Designing a minibinder against bacterial tRNA(adenine(34)) deaminase

Target, bacterial tRNA(adenine(34)) deaminase: MEIENFIHLALIQAKKALHIGEVPIGSVIVNKDKEIVGVGYNKTEKLSDPTAHAEIIAIKSAAKKLGDWRLDGHTIFTTIQPCEMCMGAIIEARIEEVYYGSTNTKKKNERKLIKSQLIKDAECTNLLKEFFKDLR

Starting binder, 83 residues: GLSLVEQIYKFVSDLHMDHWNFSDDTLVALNNYAVKAKKAGDLELAKAVEDLWSEMHDLFSDIDREFEAISRELRRRIAEEKQ

The predicted pose of the binder on its target:
Amino acid sequence: MEIENFIHLALIQAKKALHIGEVPIGSVIVNKDKEIVGVGYNKTEKLSDPTAHAEIIAIKSAAKKLGDWRLDGHTIFTTIQPCEMCMGAIIEARIEEVYYGSTNTKKKNERKLIKSQLIKDAECTNLLKEFFKDLR
Amino acid sequence: GLSLVEQIYKFVSDLHMDHWNFSDDTLVALNNYAVKAKKAGDLELAKAVEDLWSEMHDLFSDIDREFEAISRELRRRIAEEKQ
């Protein structure tokens, strides 16, 4: 399975977020064998929870499915670069790699303790831009 | 209550979410079965499942565009009703 395919799955999650009026961010977690073990989309407004980011929800989903909070050897794919809070959660979960489809231009958290890589994807960027344009 | 356009919009919106939920479940399961086939050494089966994953992803994307098109039109009509 190509890594771009996991970003596309994260995009499906982001579209769910967009559909319910959330910031359109989606995340997918895979194990070392590339089985998908967690998914999540942004639910901050719906849950009245400032930590209900796609990445946090995906981590919780994966941990619950595995019965273990430790996600050693796992990779997270997310539609936009994680914020500082989500990078902290990713590190605490021991996730070893992060791929993201768009940079976060408002605030950058440069925690350099884990391998991370931009896989630039125009649809990830455009979905976010359209969300904020429609809010005017 | 809701106008006819508003009723259709709510129905289409709920159906679109169901479509995404089904798309998600389908693509996750196909990916994971392709991985299981590879681990069992059946590379021909794994390839066939990966091909199905790609076809389903493309079909779901086409359907998503149709939902977006009618949702955009319904929103436009609702805005006109409020003028």

All structures and binding effects described here come from computation, not measurement.

1. Against the starting design, the V28P+N31D variant is probably a much weaker binder. It has no reliable docked pose. In the binder's first helix, Val28 normally rests on target Ile36, while Asn31 packs against target Met1, Phe6 and Ile36 and hydrogen-bonds to the Lys34 backbone. Proline may distort the helix, and aspartate lacks asparagine's side-chain hydrogen-bond donor, so either could be responsible.

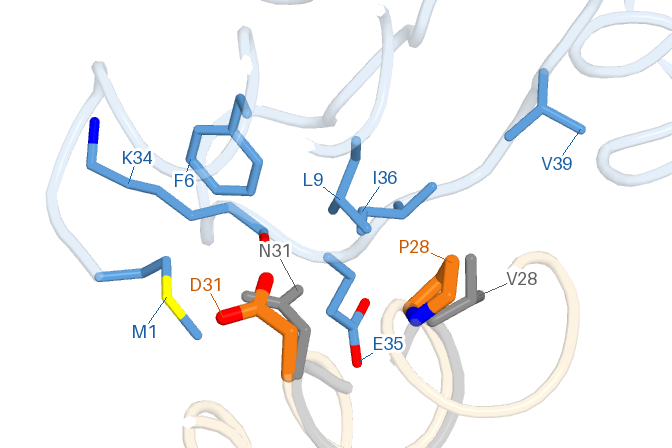
N31D and V28P laid onto the earlier design's pose near target Met1, Phe6, Lys34 and Ile36, with old side chains gray, new ones orange and target residues blue. These views use one predicted model apiece and draw its polar contacts as dashes; the text follows the consensus of the predictions, so the two can differ.

2. S13L+M17Y+K39M is predicted to make the binder less potent. Leu13 adds packing on target His19, and Tyr17 keeps methionine's contacts with target Lys16 and His19 while reaching Ile20 and hydrogen-bonding to Tyr41. Met39 still touches target Asp33 but cannot form lysine's salt bridge, a loss that may outweigh the additions.

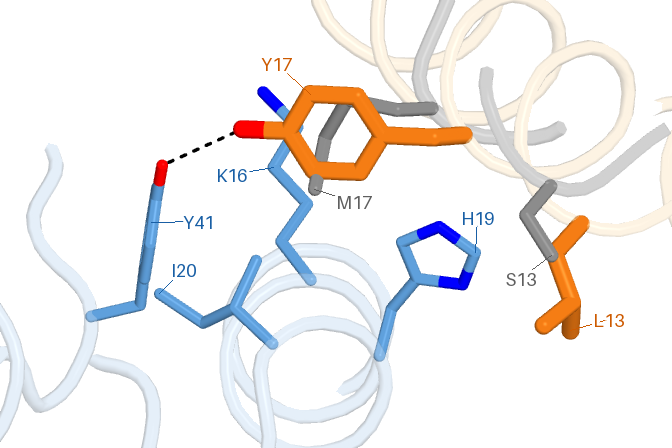
M17Y and S13L with target Lys16, His19, Ile20 and Tyr41.

3. The modeled complex suggests that N21D+K36N leaves binding about the same. Asp21 turns a hydrogen bond to target Lys16 into a salt bridge, and binder position 36 only grazes target Glu35 either way. Binder Lys39 also pairs with Glu35. The extra charge pairs bring no evident benefit, so the starting design stays.

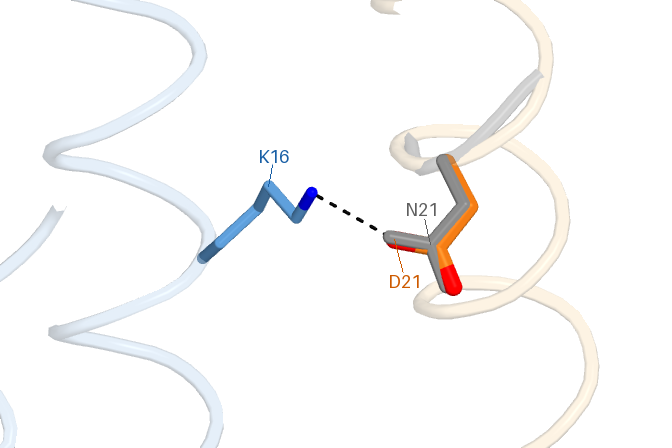
N21D with target Lys16.

4. Versus the best design so far, N31K+N32H+K39I probably binds far more weakly. The model cannot place it with confidence. These changes put three links to one target loop at risk: Asn31 to the Lys34 backbone, Asn32 to the Ile36 backbone, and Lys39 to Asp33. Their individual effects cannot be separated here.

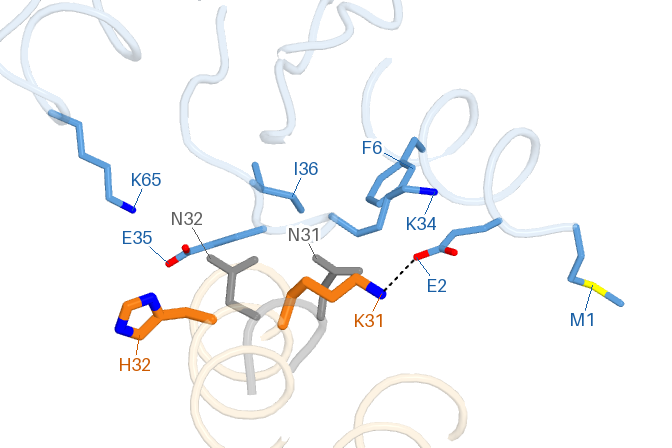
N31K and N32H with target Met1, Phe6, Lys34, Glu35 and Ile36.

5. M17Y+L27S renders the binder much less potent in the prediction. Tyr17 again reaches target Ile20 and Tyr41. Ser27 still touches target Leu9 but offers little of leucine's nonpolar surface, and binder Trp53 loses its own contact with Leu9. A weakened hydrophobic patch is a plausible cause, though tyrosine could share the blame.

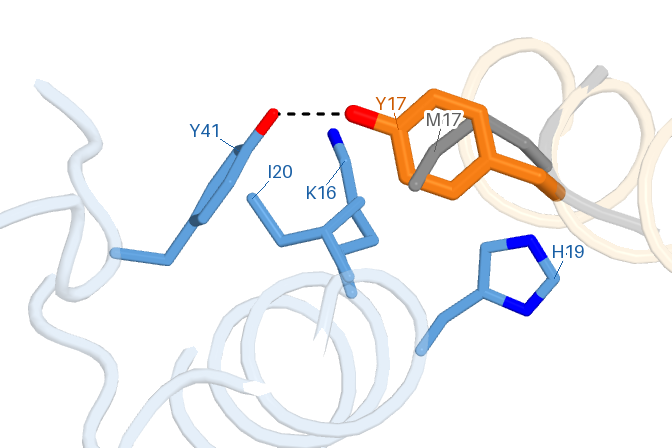
M17Y with target Lys16, His19, Ile20 and Tyr41.

6. In the model, V28L+K39A loosens binding. Leu28 sits on target Ile36 as valine does, whereas Ala39 gives up both the packing and the salt bridge with target Asp33. As in variant 2, that points to the lysine as useful.

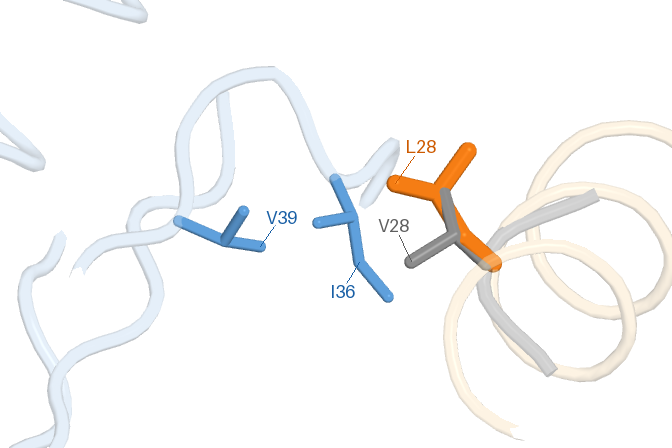
V28L with target Ile36 and Val39.

7. The N31S+K36F variant is probably weaker than the best design so far. Phe36 now packs on target Glu35, and binder Asn32 gains contact with target Ile36. Ser31, however, only brushes target Met1, Phe6 and Ile36 and loses the bond to the Lys34 backbone. Serine seems too short for this site.

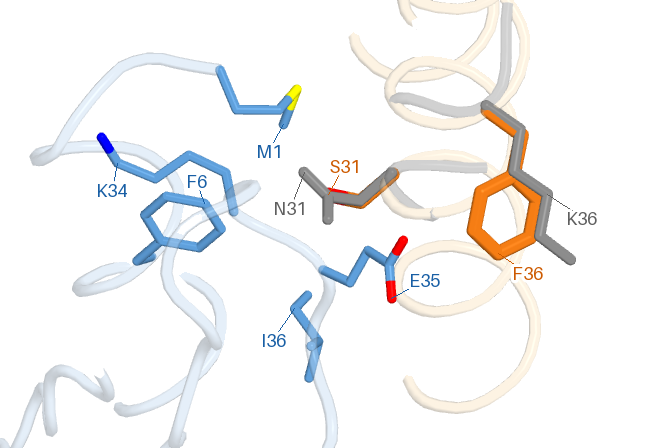
N31S and K36F with target Met1, Phe6, Lys34, Glu35 and Ile36.

8. V28L+N31I is expected to cut the binder's potency sharply. No dependable pose emerges. Leu28 still allows docking on target Ile36 in variant 6, so suspicion falls on Ile31. It suits nonpolar neighbors in principle, but its branched side chain cannot hydrogen-bond to the backbone of target Lys34.

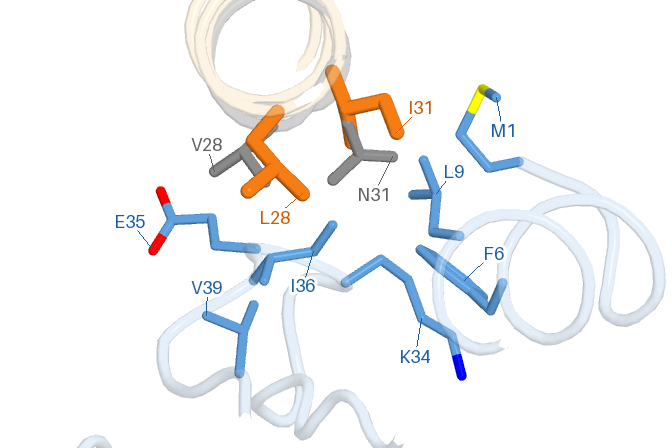
N31I and V28L with target Met1, Phe6, Leu9, Lys34 and Ile36.

9. The modeled complex suggests that S13T+M17F+D64I loosens binding greatly. Thr13 keeps the backbone hydrogen bond to target His19 and adds packing there. Phe17 stays on His19 but trades target Lys16 for Ile20. On the binder's second helix, Ile64 loses aspartate's salt bridge to target Lys15. Reduced contact with both lysines may explain the drop.

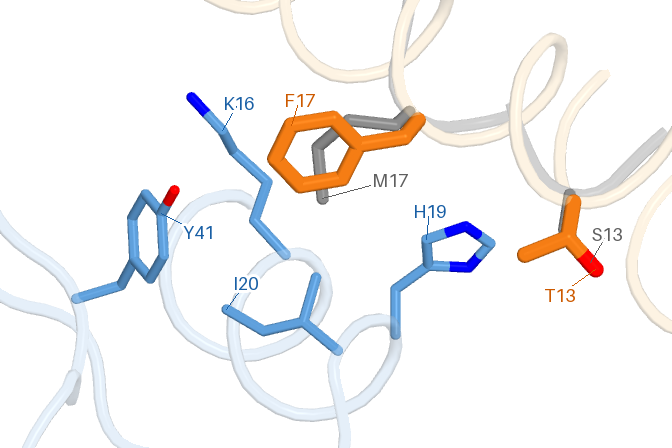
M17F and S13T with target Lys16, His19, Ile20 and Tyr41.

10. H16S+N21E+L27V probably binds much more weakly than the best design so far. Its placement on the target is uncertain. Binder His16 and Leu27, which cover target His19 and Leu9 respectively, both shrink, and a longer acid replaces Asn21 beside target Lys16. Since variant 3 tolerates an acid there, lost packing is the likelier cause.

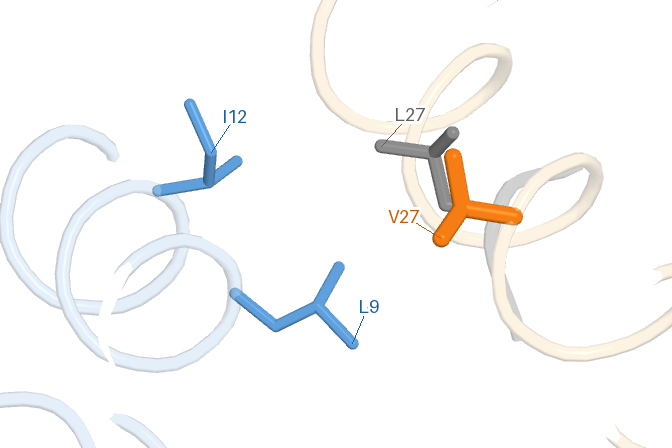
L27V with target Leu9 and Ile12.

11. N32L+K36H lowers the binder's predicted potency. His36, like lysine, hardly meets target Glu35. Leu32 keeps the packing on Glu35 but loses the hydrogen bond to the backbone of target Ile36. Although binder Asn31 picks up a bond to that backbone, position 32 appears to benefit from a polar group of its own.

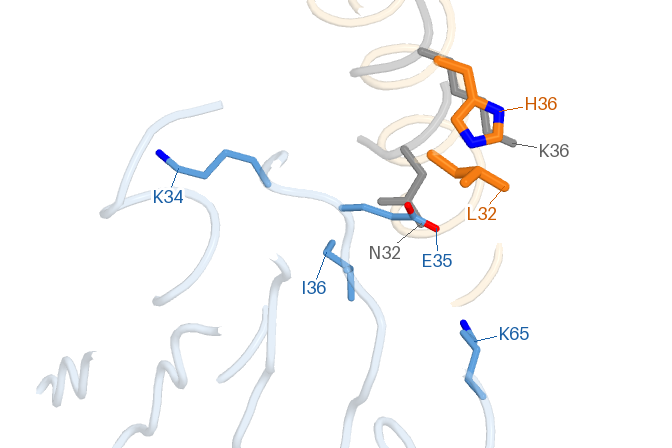
N32L and K36H with target Lys34, Glu35, Ile36 and Lys65.

12. Modeling suggests that W20F+N31E+D64N weakens binding severely. It yields no convincing complex. A smaller ring replaces Trp20 over target Lys15, Lys16 and His19, Glu31 cannot donate asparagine's hydrogen bond to the target backbone, and Asn64 lacks the charge that pairs with Lys15. Any of these could contribute.

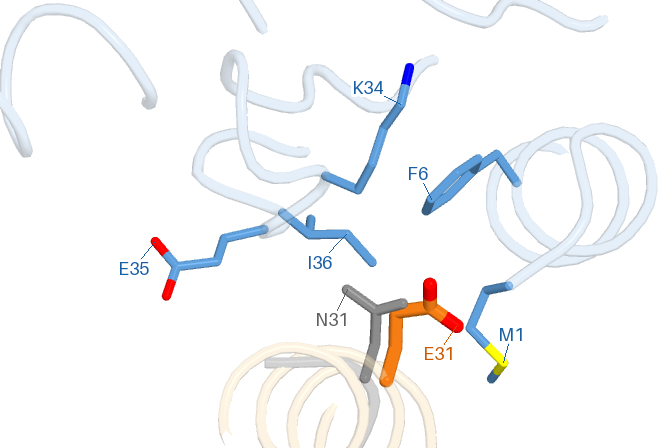
N31E with target Met1, Phe6, Lys34, Glu35 and Ile36.

13. Versus the best design so far, D24E+W53F is probably the stronger binder. Glu24 keeps aspartate's hydrogen bond to target Gln13 and salt bridge to Lys16. Phe53 packs only on target Asn5 in this model, where tryptophan also reaches Met1 and Leu9. Glutamate's reach and greater helix propensity might help, but the contacts do not explain the gain. Both changes carry forward.

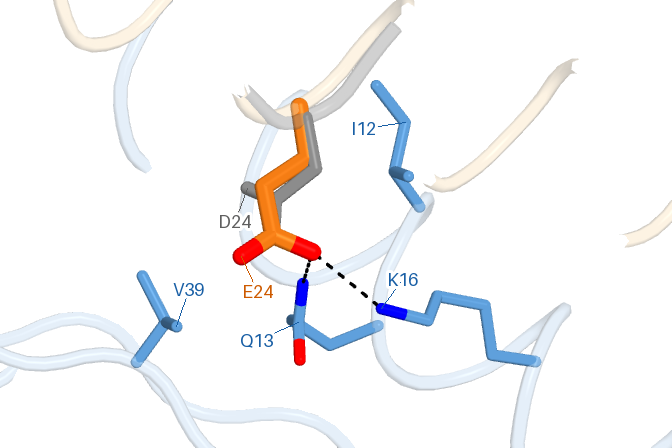
D24E with target Ile12, Gln13, Lys16 and Val39.

14. W20Y+V28I is predicted to make the binder more potent. Tyr20 keeps an aromatic face against target Lys15, Lys16 and His19, though it drops a contact that tryptophan makes with Ile12 in the preceding design. Ile28 stays on target Ile36 with one more carbon than valine, and binder Ser13 gains another hydrogen bond to target His19. A closer fit at either site could be responsible, and both changes are kept.

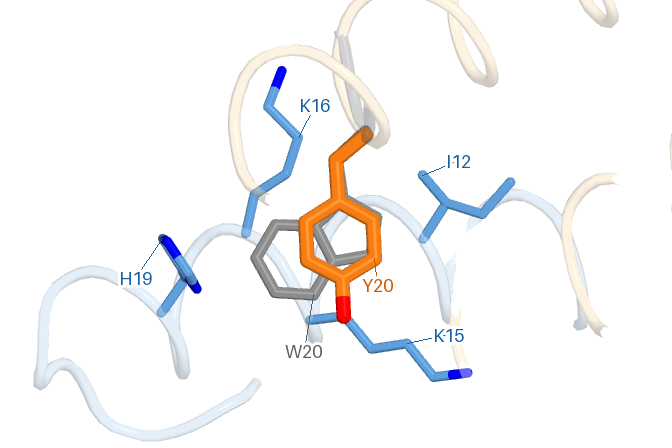
W20Y with target Ile12, Lys15, Lys16 and His19, the old binder laid onto the new pose.

15. The modeled complex suggests that N31Q+N32Q+K36L loosens binding considerably. Gln31 keeps the bond to the target Lys34 backbone but swaps Met1 for Phe6. Gln32 bonds to target Glu35 instead of the Ile36 backbone, and Leu36 makes no lasting contact. Binder Val35 slips off target Asp33 and Glu35, while binder Glu50 comes close to the like-charged target Glu2. The longer amides may push the helix out of position.

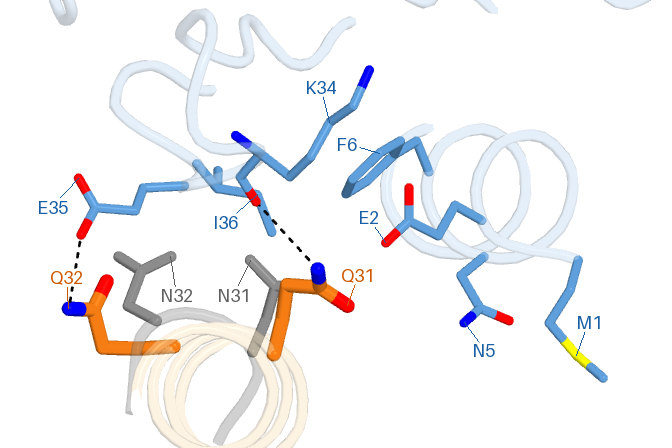
N31Q and N32Q with target Met1, Glu2, Phe6, Lys34, Glu35 and Ile36.

16. The M17K+E24P variant is probably far weaker than the best design so far. It does not dock reliably. Pro24 removes the side chain that bonds to target Gln13 and Lys16, and may kink the helix. Lys17 also puts a positive charge where methionine packs against target Lys16 and His19.

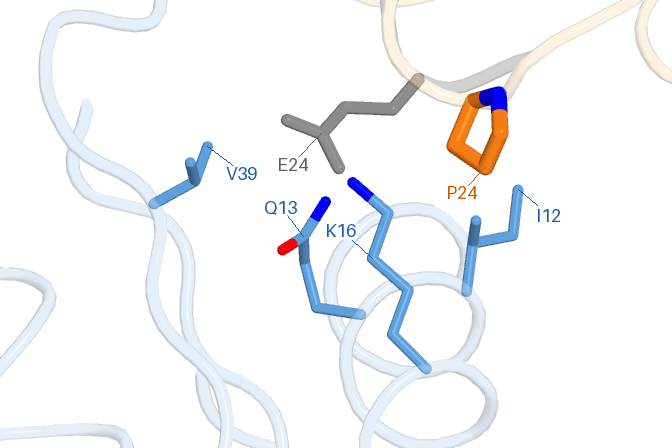
E24P with target Ile12, Gln13, Lys16 and Val39.

17. N32H+K36R+H57Y raises the binder's predicted potency. Tyr57 packs on target His8 and Ile12, where histidine only skims His8. His32 preserves the packing on target Glu35 and the bond to the Ile36 backbone, which makes it an unlikely culprit in variant 4. Arg36 has no steady partner. Binder Asn31, Glu50 and Ser54 gain hydrogen bonds to the target's Ile36 backbone, Met1 backbone and Asn5 respectively, while binder Val35 and Phe53 shed some packing. Better seating of the second helix is a reasonable explanation, though no change is tested alone. All three carry forward.

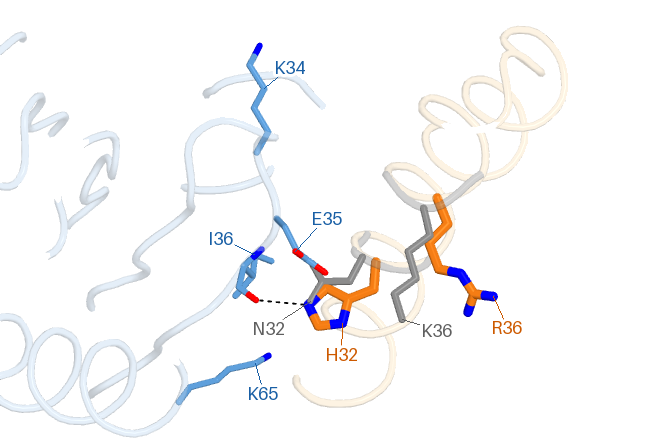
N32H and K36R with target Lys34, Glu35, Ile36 and Lys65.

18. In the model, N31Q+F53L loosens binding substantially. Gln31 again trades target Met1 for Phe6 and keeps the Lys34 backbone bond, but loses the one to Ile36. Leu53 retains target Asn5 but not Met1, and binder Glu50 and Ser54 lose their hydrogen bonds. New contacts, including a salt bridge from binder Lys38 to target Glu2, apparently cannot replace the hold on the target's N-terminus.

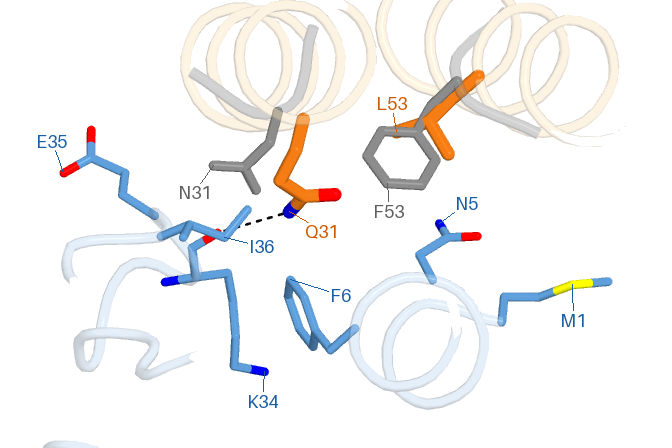
N31Q and F53L with target Met1, Asn5, Phe6, Lys34 and Ile36.

19. Versus the best design so far, S23W+E50R+S54Y probably binds much more weakly. Ser23 lightly touches target Ile12, but Trp23 finds no stable contact. Tyr54 keeps the hydrogen bond to target Asn5 and adds packing, and binder Phe60 reaches target Ile12. Arg50 loses glutamate's packing and backbone bond at target Met1, which may be the main cost, although the added bulk could also matter.

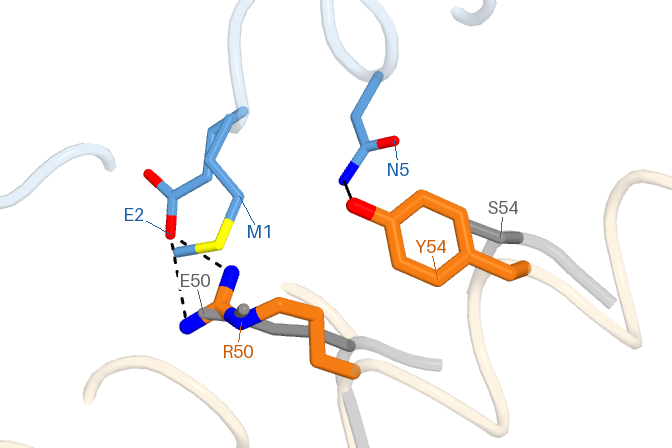
S54Y and E50R with target Met1, Glu2 and Asn5.

The best design overall is variant 17, which carries W20Y+D24E+V28I+N32H+K36R+W53F+H57Y. It has a confidently modeled interface and is predicted to bind far better than the starting design.

Final binder: GLSLVEQIYKFVSDLHMDHYNFSEDTLIALNHYAVRAKKAGDLELAKAVEDLFSEMYDLFSDIDREFEAISRELRRRIAEEKQ

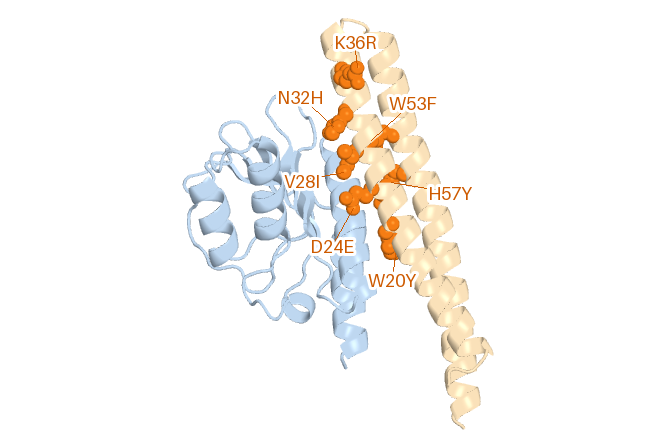
The whole final complex, with the target pale blue, the binder pale orange and side chains that differ from the start as orange spheres.

So what does this target want? Every variant combines changes, so the preferences at single positions are inferences. At the target loop from Asp33 to Ile36, the predictions favor side chains that reach the backbone without crowding it. Asn31 is the clearest case, since every variant replacing it fares worse, whether the substitute is shorter, longer, charged or nonpolar. Binder position 32 suits histidine or asparagine, position 28 a branched nonpolar residue such as isoleucine, and position 39 a lysine for target Asp33. Binder position 36 makes little contact in most variants.

Along the target's first helix, the predictions favor packing combined with matched charges. Binder Ser13, His16, Met17 and Tyr20 gather around target His19, while Glu24 and Asp64 pair with target Lys16 and Lys15 respectively. Binder Leu27 covers target Leu9, and Tyr57 covers target His8 and Ile12. At the target's Met1 and Asn5, the favored arrangement is an aromatic Phe53 flanked by hydrogen bonds from Glu50 and Ser54.

The predictions argue against prolines in the binder's first helix, smaller residues at position 27, and giving up the salt bridges or the contacts with target Met1. Extra contacts alone are a poor guide: aromatic residues at binder position 17 reach more of the target's surface around Ile20, yet appear only in variants predicted to bind more weakly.